User: The target is a phage tail protein, or possibly one domain of it: MAVRSRTVVADYLKVGEAFKLMGAGFTDINESPNAKTSTKQYVNDKSPTSSITSYEPEFEFETDQMREQEAIDFICEIGEMHKIGADAETEYIRVDLDKPAQEENSFRARKFNVAIQVDEFGAKDGEMSAKGKLLCKGDLVVGTFNTSTREFTEGFKAKAK

The starting design is a 63-residue minibinder: SNYRVLRLSLRMLRLEEEPDYYAVMFSLLVRDKNGKRFVIQDPIVAPKAKAEEIVRIIRRLAQ

Predicted starting complex, target first:
């Protein structure tokens, strides 16, 4: 019995017309589904009932400011230039490399529309860093991501064993 | 060559649910002949033999 490795999760951020891997320079990308609940007790019941009513997902990131990494440069420019609205928005894909699709080089993926919130530009031992969140907008789309072509297609069919 | 590799990060991981398959994770920080620096990075998932060949190719490029 083995714990799932973080290495099988790949993150992509759309910069311009292309998805760029959020790899080199990223020290942390943590998913928070942020499920919302409602707790009710009806007049004839002795115990309350809770249900999941919605999700407000966020992805918290931390980077070294490796500006040669296009995804990092894009994120940092948003914070530096105080970009707002659509200028701070893009697409983000989280890919499960341990969930291959029927097509070659293709894997289960979830695509999100995100607003990029840059919270902090820091420095440690003379090296600049950045922290923030990807704030998800609307519903996620489950699909298939081809890591060779960097194309997302809605819908996923698992590879036959 | 037309590129100088400044930094290599390379990891190879066996997939738990796909025996004989591996994820090769790498990043190359390179400098071209004009001094421009950029990163080449992608995950590759392949059977063991192909994954090992990919690792050898990447190491050779970094020399």
């Amino acid at each position: 019995m083995a714990v799932r490795s973080r290495t099988v999760v790949a993150d992509y951020l759309k910069v311009g017309e292309a998805f760029k891997l959020m790899g080199a320079g990223f020290t942390d990308i943590n998913e928070s589904p942020n499920a919302k609940t409602s707790t009710k007790q009806y007049v004839n019941d002795k115990s309350p009932t809770s249900s999941i009513t919605s999700y407000e997902p966020e992805f918290e990131f931390e980077t070294d400011q490796m500006r040669e990494q296009e995804a990092i440069d894009f994120i940092c420019e948003i914070g530096e230039m105080h970009k707002i609205g659509a200028d701070a928005e893009t697409e983000y894909i989280r890919v499960d490399l341990d969930k291959p699709a029927q097509e070659e080089n293709s894997f289960r993926a979830r695509k999100f529309n995100v607003a990029i919130q840059v919270d902090e530009f820091g420095a440690k031992d003379g090296e600049m860093s950045a922290k923030g969140k990807l704030l998800c907008k609307g519903d996620l789309v489950v699909g298939t991501f081809n890591t060779s072509t960097r194309e997302f297609t809605e819908g996923f069919k698992a590879k036959a064993k | 060559s037309n590129y100088r590799v400044l930094r290599l990060s390379l990891r190879m991981l066996r997939l738990e649910e796909e025996p004989d398959y591996y994820a090769v994770m790498f990043s190359l920080l390179v400098r071209d002949k004009n001094g421009k620096r950029f990163v080449i990075q992608d995950p590759i998932v392949a059977p063991k033999a192909k994954a090992e060949e990919i690792v050898r190719i990447i190491r050779r490029l970094a020399q």

What is the site like?

Advisor: The target offers nonpolar side chains such as Leu21, Met66, Leu97 and Phe107, a stretch from Arg6 to Ala10 where helix gives way to strand, and charged residues including Glu68, Arg150 and Lys159. The starting binder has no reliable predicted placement on it. All structures here are computed, and each effect reflects a model's rating of the interface, not a measurement.

User: The first step is Tyr21Lys, in the binder's second strand. What happens?

Advisor: Predicted affinity decreases. An aromatic ring gives way to a flexible, positively charged chain, but neither version docks convincingly, so contacts cannot explain the difference. The starting design remains the current lead.

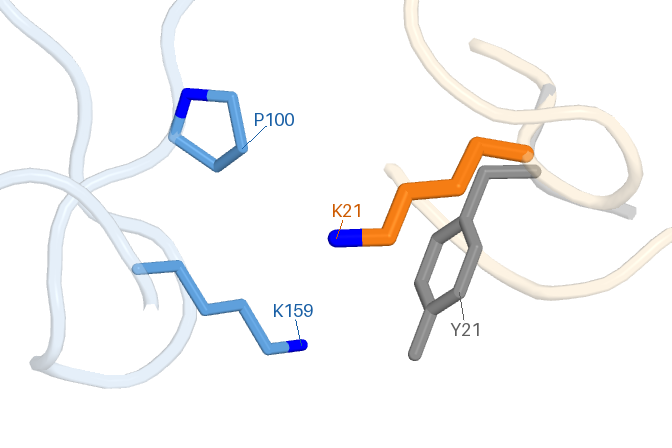
Binder substitution Tyr21Lys, with the old side chain in gray, the new one in orange, and target residues Pro100 and Lys159 in blue. These views use one predicted model apiece and draw its polar contacts as dashes; some don't hold up in repeat predictions, and the text doesn't count them.

User: What about Tyr21Lys together with Met25Arg, on the same strand?

Advisor: The predicted effect is positive, and both substitutions enter the current lead. The binder now has a defined placement, with its Arg25 resting against target Thr7 and hydrogen bonding to the backbone of target Thr7 and Val9. Binder Lys21 sits near a like charge, target Lys159. Since Tyr21Lys alone is unfavorable, the gain points to arginine, probably because its guanidinium group donates hydrogen bonds that methionine's side chain cannot.

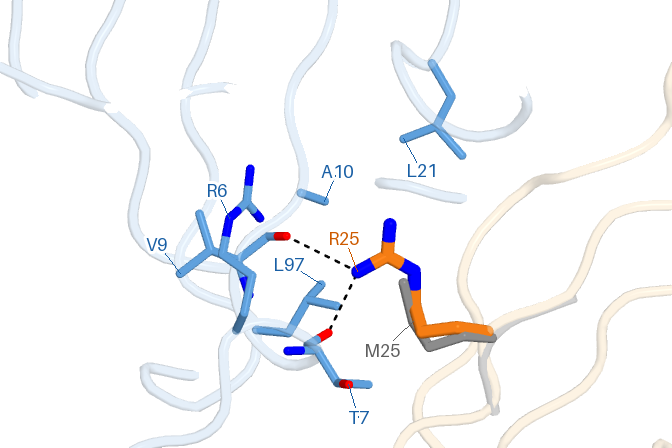
Met25Arg among target residues Arg6, Thr7, Val9 and Ala10.

User: How does the binder fare with Glu18Val and Gln41Asn in loops, plus Leu29Gln in the second strand?

Advisor: Predicted affinity decreases sharply, and the placement becomes uncertain. In the current lead, Glu18 lies against target Pro100 and Leu29 against target Glu68, while Gln41 hydrogen bonds to the target's Gln69 and the backbone of its Leu21 and Ala24. The shorter asparagine may not reach those partners, but any of the three substitutions could be responsible.

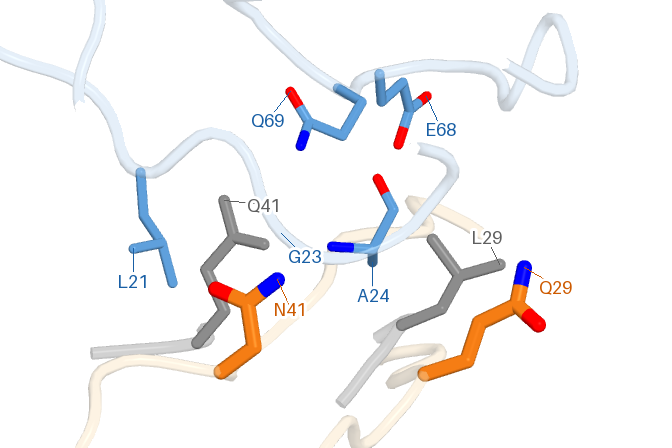
Gln41Asn and Leu29Gln with target Leu21, Ala24, Glu68 and Gln69.

User: And Gln41Glu by itself?

Advisor: This has a large positive predicted effect and is carried forward. Like glutamine, Glu41 touches target Leu21 and hydrogen bonds to the target's Gln69 and Ala24 backbone. It gives up the bond to target Leu21 but adds contact with target Gly23 and a backbone hydrogen bond with target Arg150. Binder Leu29 also reaches target Met66. Glutamate keeps glutamine's length, and its charged end may be a better hydrogen bond acceptor here.

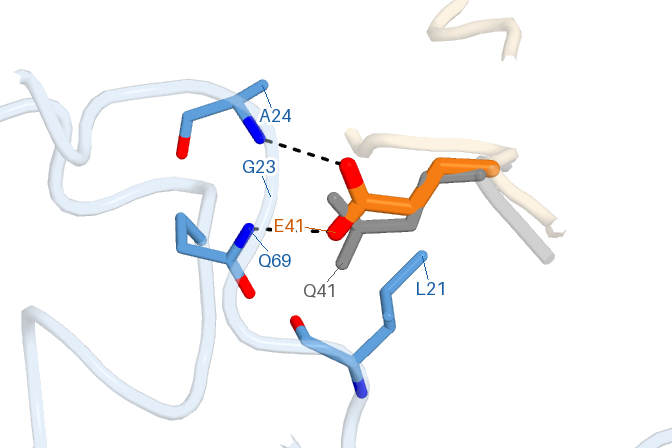
Gln41Glu beside target Leu21, Gly23, Ala24 and Gln69.

User: What follows from the loop substitutions Glu16Asp and Glu41Ala?

Advisor: A steep decrease in predicted affinity, with no dependable binding mode. Binder Glu16 touches target Ala2 in the current lead, so shortening it may matter. The likelier cause is that alanine cannot make Glu41's side-chain hydrogen bonds, though this step does not separate the two.

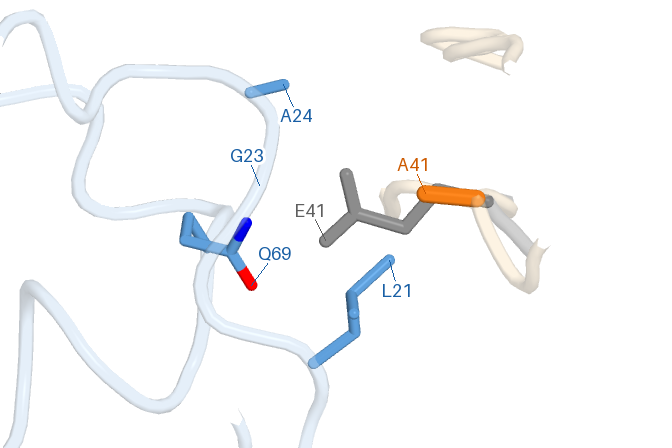
Glu41Ala facing target Leu21, Gly23, Ala24 and Gln69.

User: Suppose Arg25Met is paired with Ile57Glu, in the binder's helix?

Advisor: The predicted effect is strongly negative, and the binder no longer settles on the site. Methionine forfeits arginine's bonds to the target backbone. Ile57 has no consistent target contact, but a charge there could disturb the binder's own fold, so either substitution may contribute.

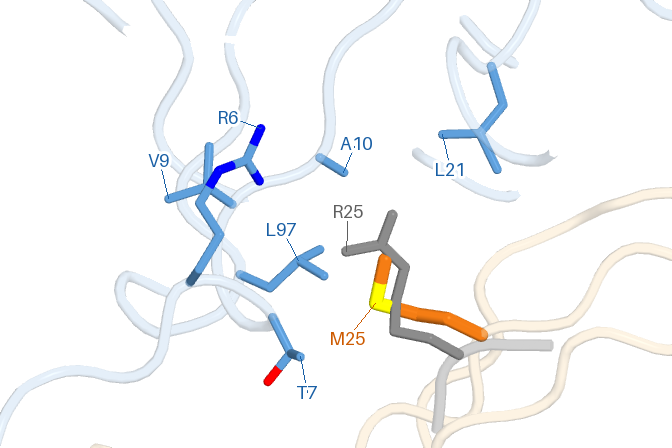
Arg25Met near target Thr7, Val9 and Ala10.

User: What does Arg25Glu do alone?

Advisor: Predicted affinity decreases greatly, leaving no clear placement. Arg25 lies against target Thr7 and Ala10 and bonds to the backbone of target Thr7 and Val9. Backbone carbonyls need a hydrogen bond donor, which plausibly explains why glutamate, an acceptor, cannot stand in.

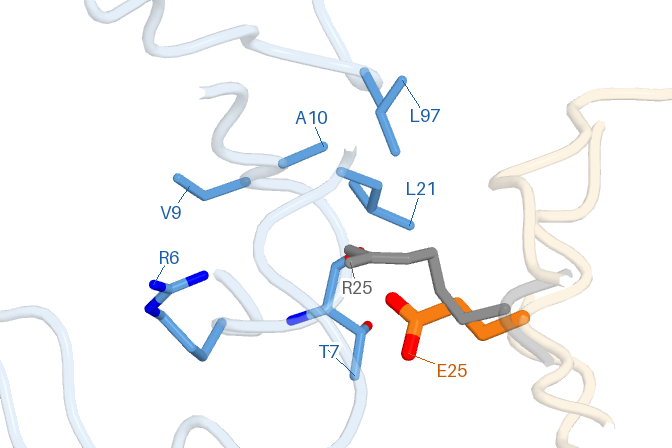
Arg25Glu alongside target Arg6, Thr7, Val9 and Ala10.

User: Next come Glu17Gln and Pro43Tyr in loops, with Val45Leu in the fourth strand. What is the result?

Advisor: The predicted effect is negative by a wide margin, and the docking turns unreliable. In the current lead, Pro43 nestles among target Tyr12, Leu21, Leu97 and Thr147, Val45 meets target Phe107, and Glu17 has no steady partner. Larger side chains may crowd this patch, and losing proline may loosen the loop, but the causes remain entangled.

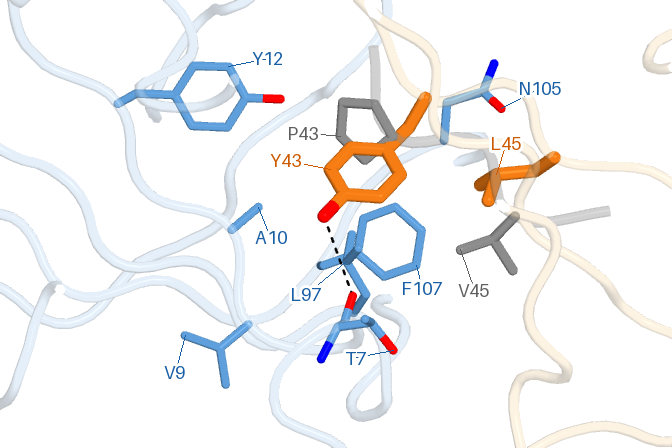
Pro43Tyr and Val45Leu with target residues including Tyr12, Leu97 and Phe107.

User: How about Leu15Ala with Glu17Thr, in one binder loop?

Advisor: Predicted affinity decreases. Leu15 sits against target Val8, whereas alanine only grazes target Val8, Leu97 and Asp98. Binder position 17 makes no lasting contact in either form, so reduced nonpolar packing at 15 is a reasonable but unproven explanation.

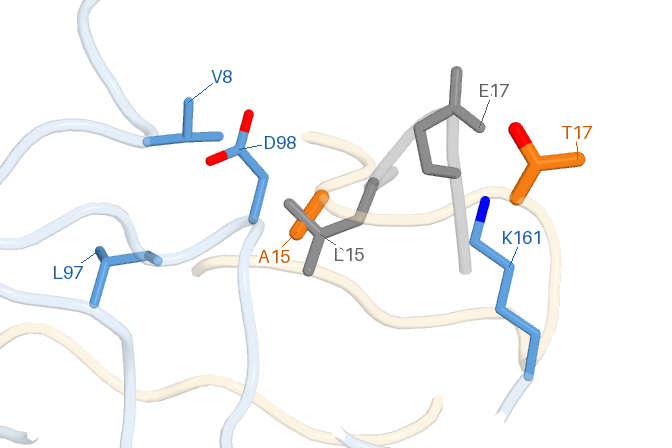
Leu15Ala and Glu17Thr near target Val8, Leu97, Asp98 and Lys161.

User: What is the effect of Arg25Thr?

Advisor: It is predicted to be strongly negative, with no trustworthy placement. Threonine suits strands and can donate a hydrogen bond, but it is probably too short to reach the backbone of target Thr7 and Val9 as arginine does.

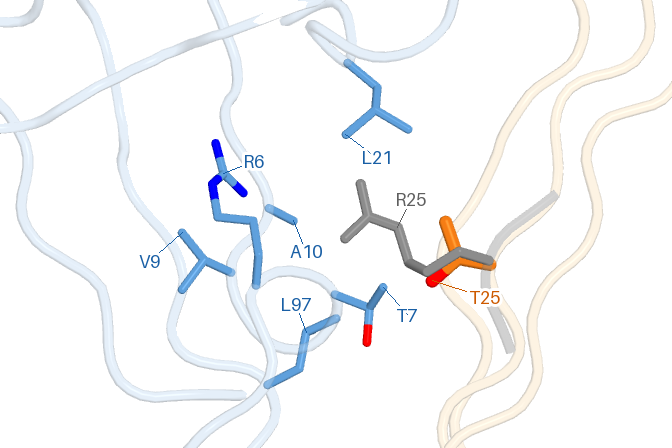
Arg25Thr opposite target Thr7, Val9 and Ala10.

User: And Val45Trp?

Advisor: Predicted affinity decreases steeply. Valine's contact with target Phe107 gives way to a complex with no settled arrangement. Both side chains are hydrophobic, so size or shape is the likely problem: the bulky indole may not fit where compact valine does.

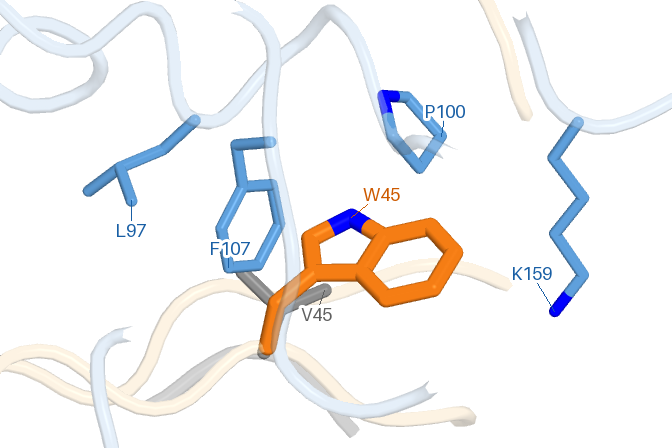
Val45Trp with target Leu97, Pro100, Phe107 and Lys159.

User: What happens with Arg25Met when Ile57 is left alone?

Advisor: The predicted effect is again large and negative. The defined placement disappears without any change to the helix, so losing arginine is enough. Methionine is long and flexible, which suggests that reach is insufficient without donors for the target backbone.

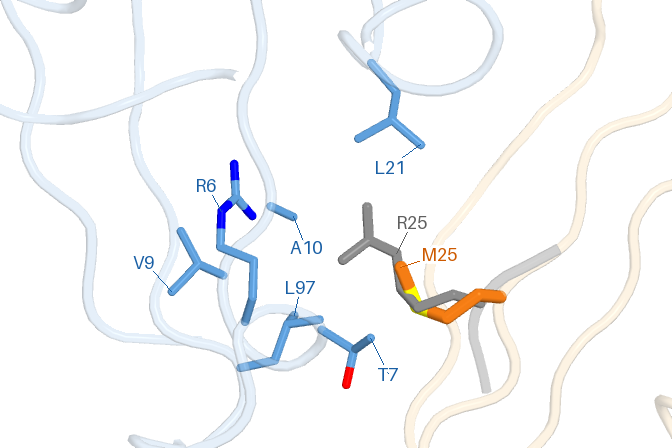
Arg25Met beside target Thr7, Val9, Ala10 and Leu97.

User: Consider Ser27Arg in the second strand, with Glu41Gln and Asp42Trp in a loop.

Advisor: Predicted affinity decreases a great deal, and no convincing complex emerges. Ser27, which just brushes target Ala24, becomes much larger. Asp42 loses the charge behind its salt bridge with target Arg150, and position 41 returns to the less favored glutamine. Removing both acids may be costly, although their shares cannot be separated from the added bulk.

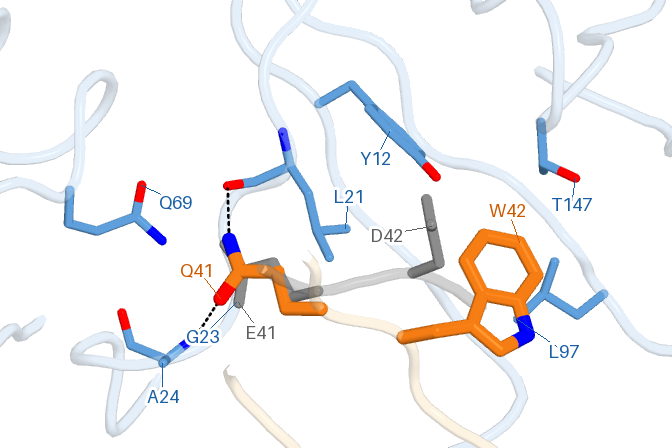
Glu41Gln and Asp42Trp among target Tyr12, Leu21, Ala24 and Gln69.

User: What about Phe38Met, in the third strand, plus Glu41Thr?

Advisor: The predicted effect is heavily negative. Thr41 only skims target Leu21, without glutamate's hydrogen bonds. Binder Leu29 leaves target Met66 and Glu68, and binder Arg37 loses its salt bridge to that same Glu68. New contacts do appear: Met38, unlike the phenylalanine, meets target Ala24 and Met66, and binder Leu13, Glu18 and Asp42 engage target Ser5, Lys159 and Tyr12, respectively. The interface seems to shift, with gains that do not offset the losses.

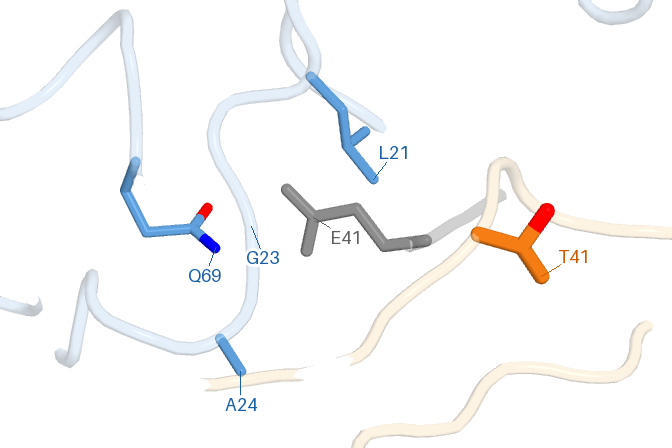
Glu41Thr next to target Leu21, Gly23, Ala24 and Gln69.

User: How does Leu29Val compare with the current lead?

Advisor: Predicted affinity decreases. Valine still touches target Met66 and Glu68, but binder Leu15 parts from target Val8, Pro43 from target Thr147, and Glu41 from target Arg150. The shorter side chain may change how the whole binder is seated.

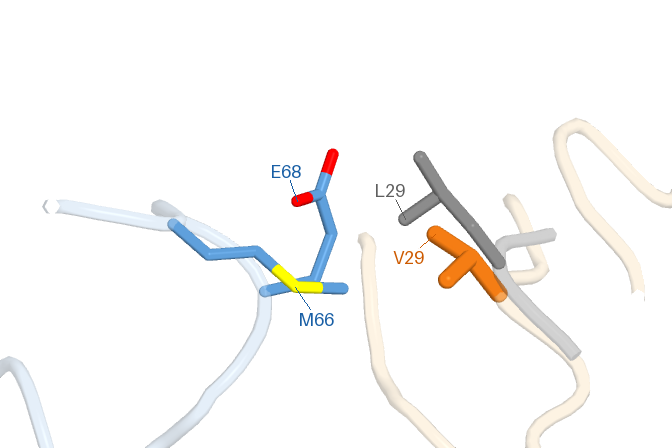
Leu29Val against target Met66 and Glu68.

User: And Leu29Tyr with Arg11Asn, in the first strand?

Advisor: Together they have a negative predicted effect. Tyr29 keeps target Met66 but trades target Glu68 for Ala24, and Asn11 lacks arginine's glancing contact with target Thr7. Binder Arg37 and Val39 also lose target Glu68, while binder Leu13 loses target Thr7. The ring may displace its neighbors, though Arg11Asn could contribute too.

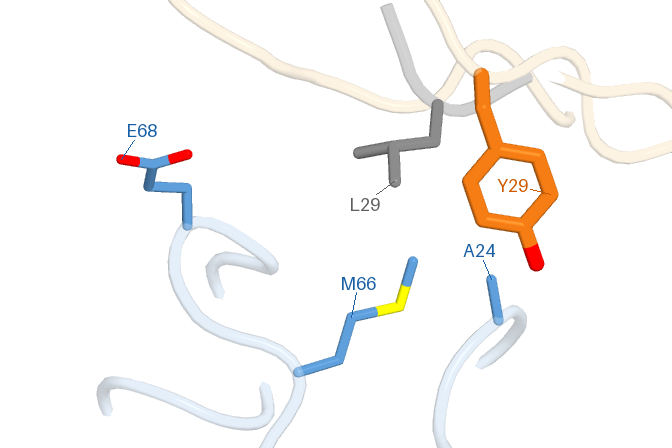
Leu29Tyr with target Ala24, Met66 and Glu68.

User: What comes of Glu18Tyr in a loop, Phe26Tyr in the second strand and Val39Leu in the third?

Advisor: Predicted affinity increases, and all three join the current lead. Tyr18 retains the contact with target Pro100, adds target Lys159 and Lys161, and hydrogen bonds to that Lys159's backbone. Where Val39 touches only target Glu68, leucine also reaches target Ala24, Met66 and Gln69. Position 26 has no regular target contact before or after. Binder Lys21 now leans on target Lys159, while Leu15 loses target Val8 and Glu41 its backbone bond with target Arg150. Broader packing at 18 and 39 plausibly explains the gain, but neither is tested alone.

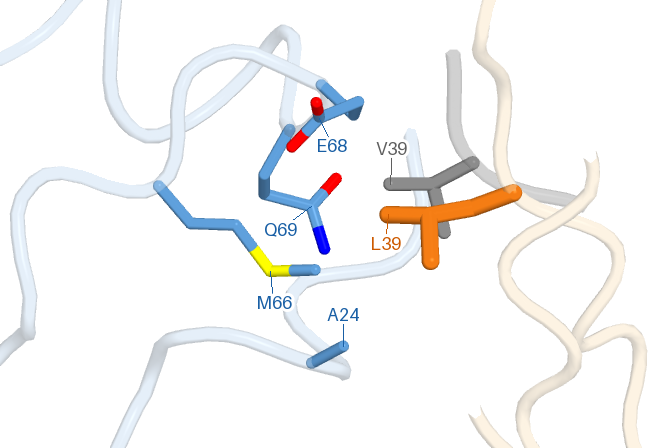
Val39Leu among target Ala24, Met66, Glu68 and Gln69.

User: What does Arg7Tyr, in the first strand, change?

Advisor: Predicted affinity is essentially unchanged, and the current lead keeps Arg7. Arginine makes only faint contact with target Met66 and tyrosine has no persistent partner, suggesting a peripheral position.

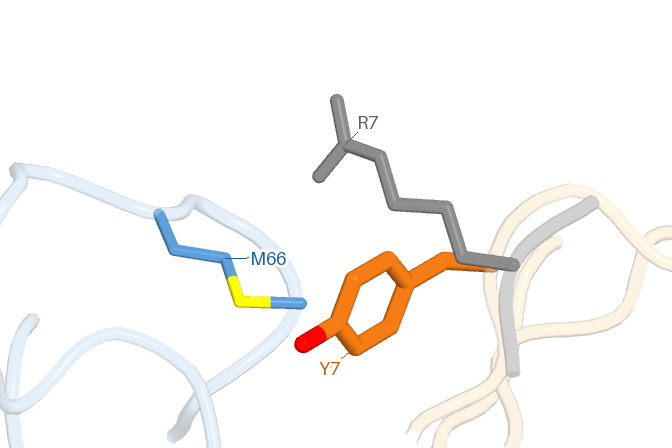
Arg7Tyr near target Met66.

User: Which design comes out best overall?

Advisor: The one carrying Glu18Tyr, Tyr21Lys, Met25Arg, Phe26Tyr, Val39Leu and Gln41Glu. Its predicted affinity is far above that of the start, and its interface is modelled with confidence.

Its sequence is: SNYRVLRLSLRMLRLEEYPDKYAVRYSLLVRDKNGKRFLIEDPIVAPKAKAEEIVRIIRRLAQ

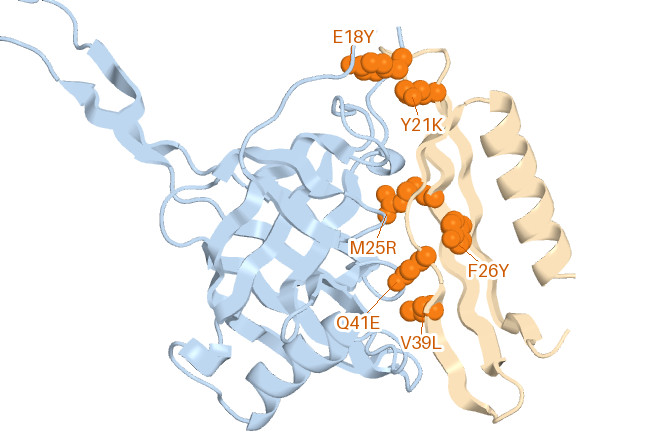
The whole final complex, with the target in pale blue, the binder in pale orange and side chains that differ from the start as orange spheres.

User: So what does this target want from a binder?

Advisor: The predictions most clearly favor two polar anchors. One is arginine at binder position 25, a long donor for the backbone of target Thr7 and Val9. The other is glutamate at 41, bonding to the target's Gln69 and Ala24 backbone.

Around them, they favor nonpolar side chains of fitting size: leucine at 29 against target Met66 and Glu68, and valine at 45 against target Phe107. Binder Leu15, Tyr18, Leu39 and Pro43 add packing, though their support comes from combined substitutions. The final model also has salt bridges from binder Asp42 to target Arg150, Arg37 to target Glu68, and Glu17 to target Lys99 and Lys161, none tested in isolation.

The predictions argue against methionine, threonine or glutamate at 25, neutral or shorter residues at 41, valine at 29 and tryptophan at 45. Extra contacts appear worthwhile only while both anchors stay in place.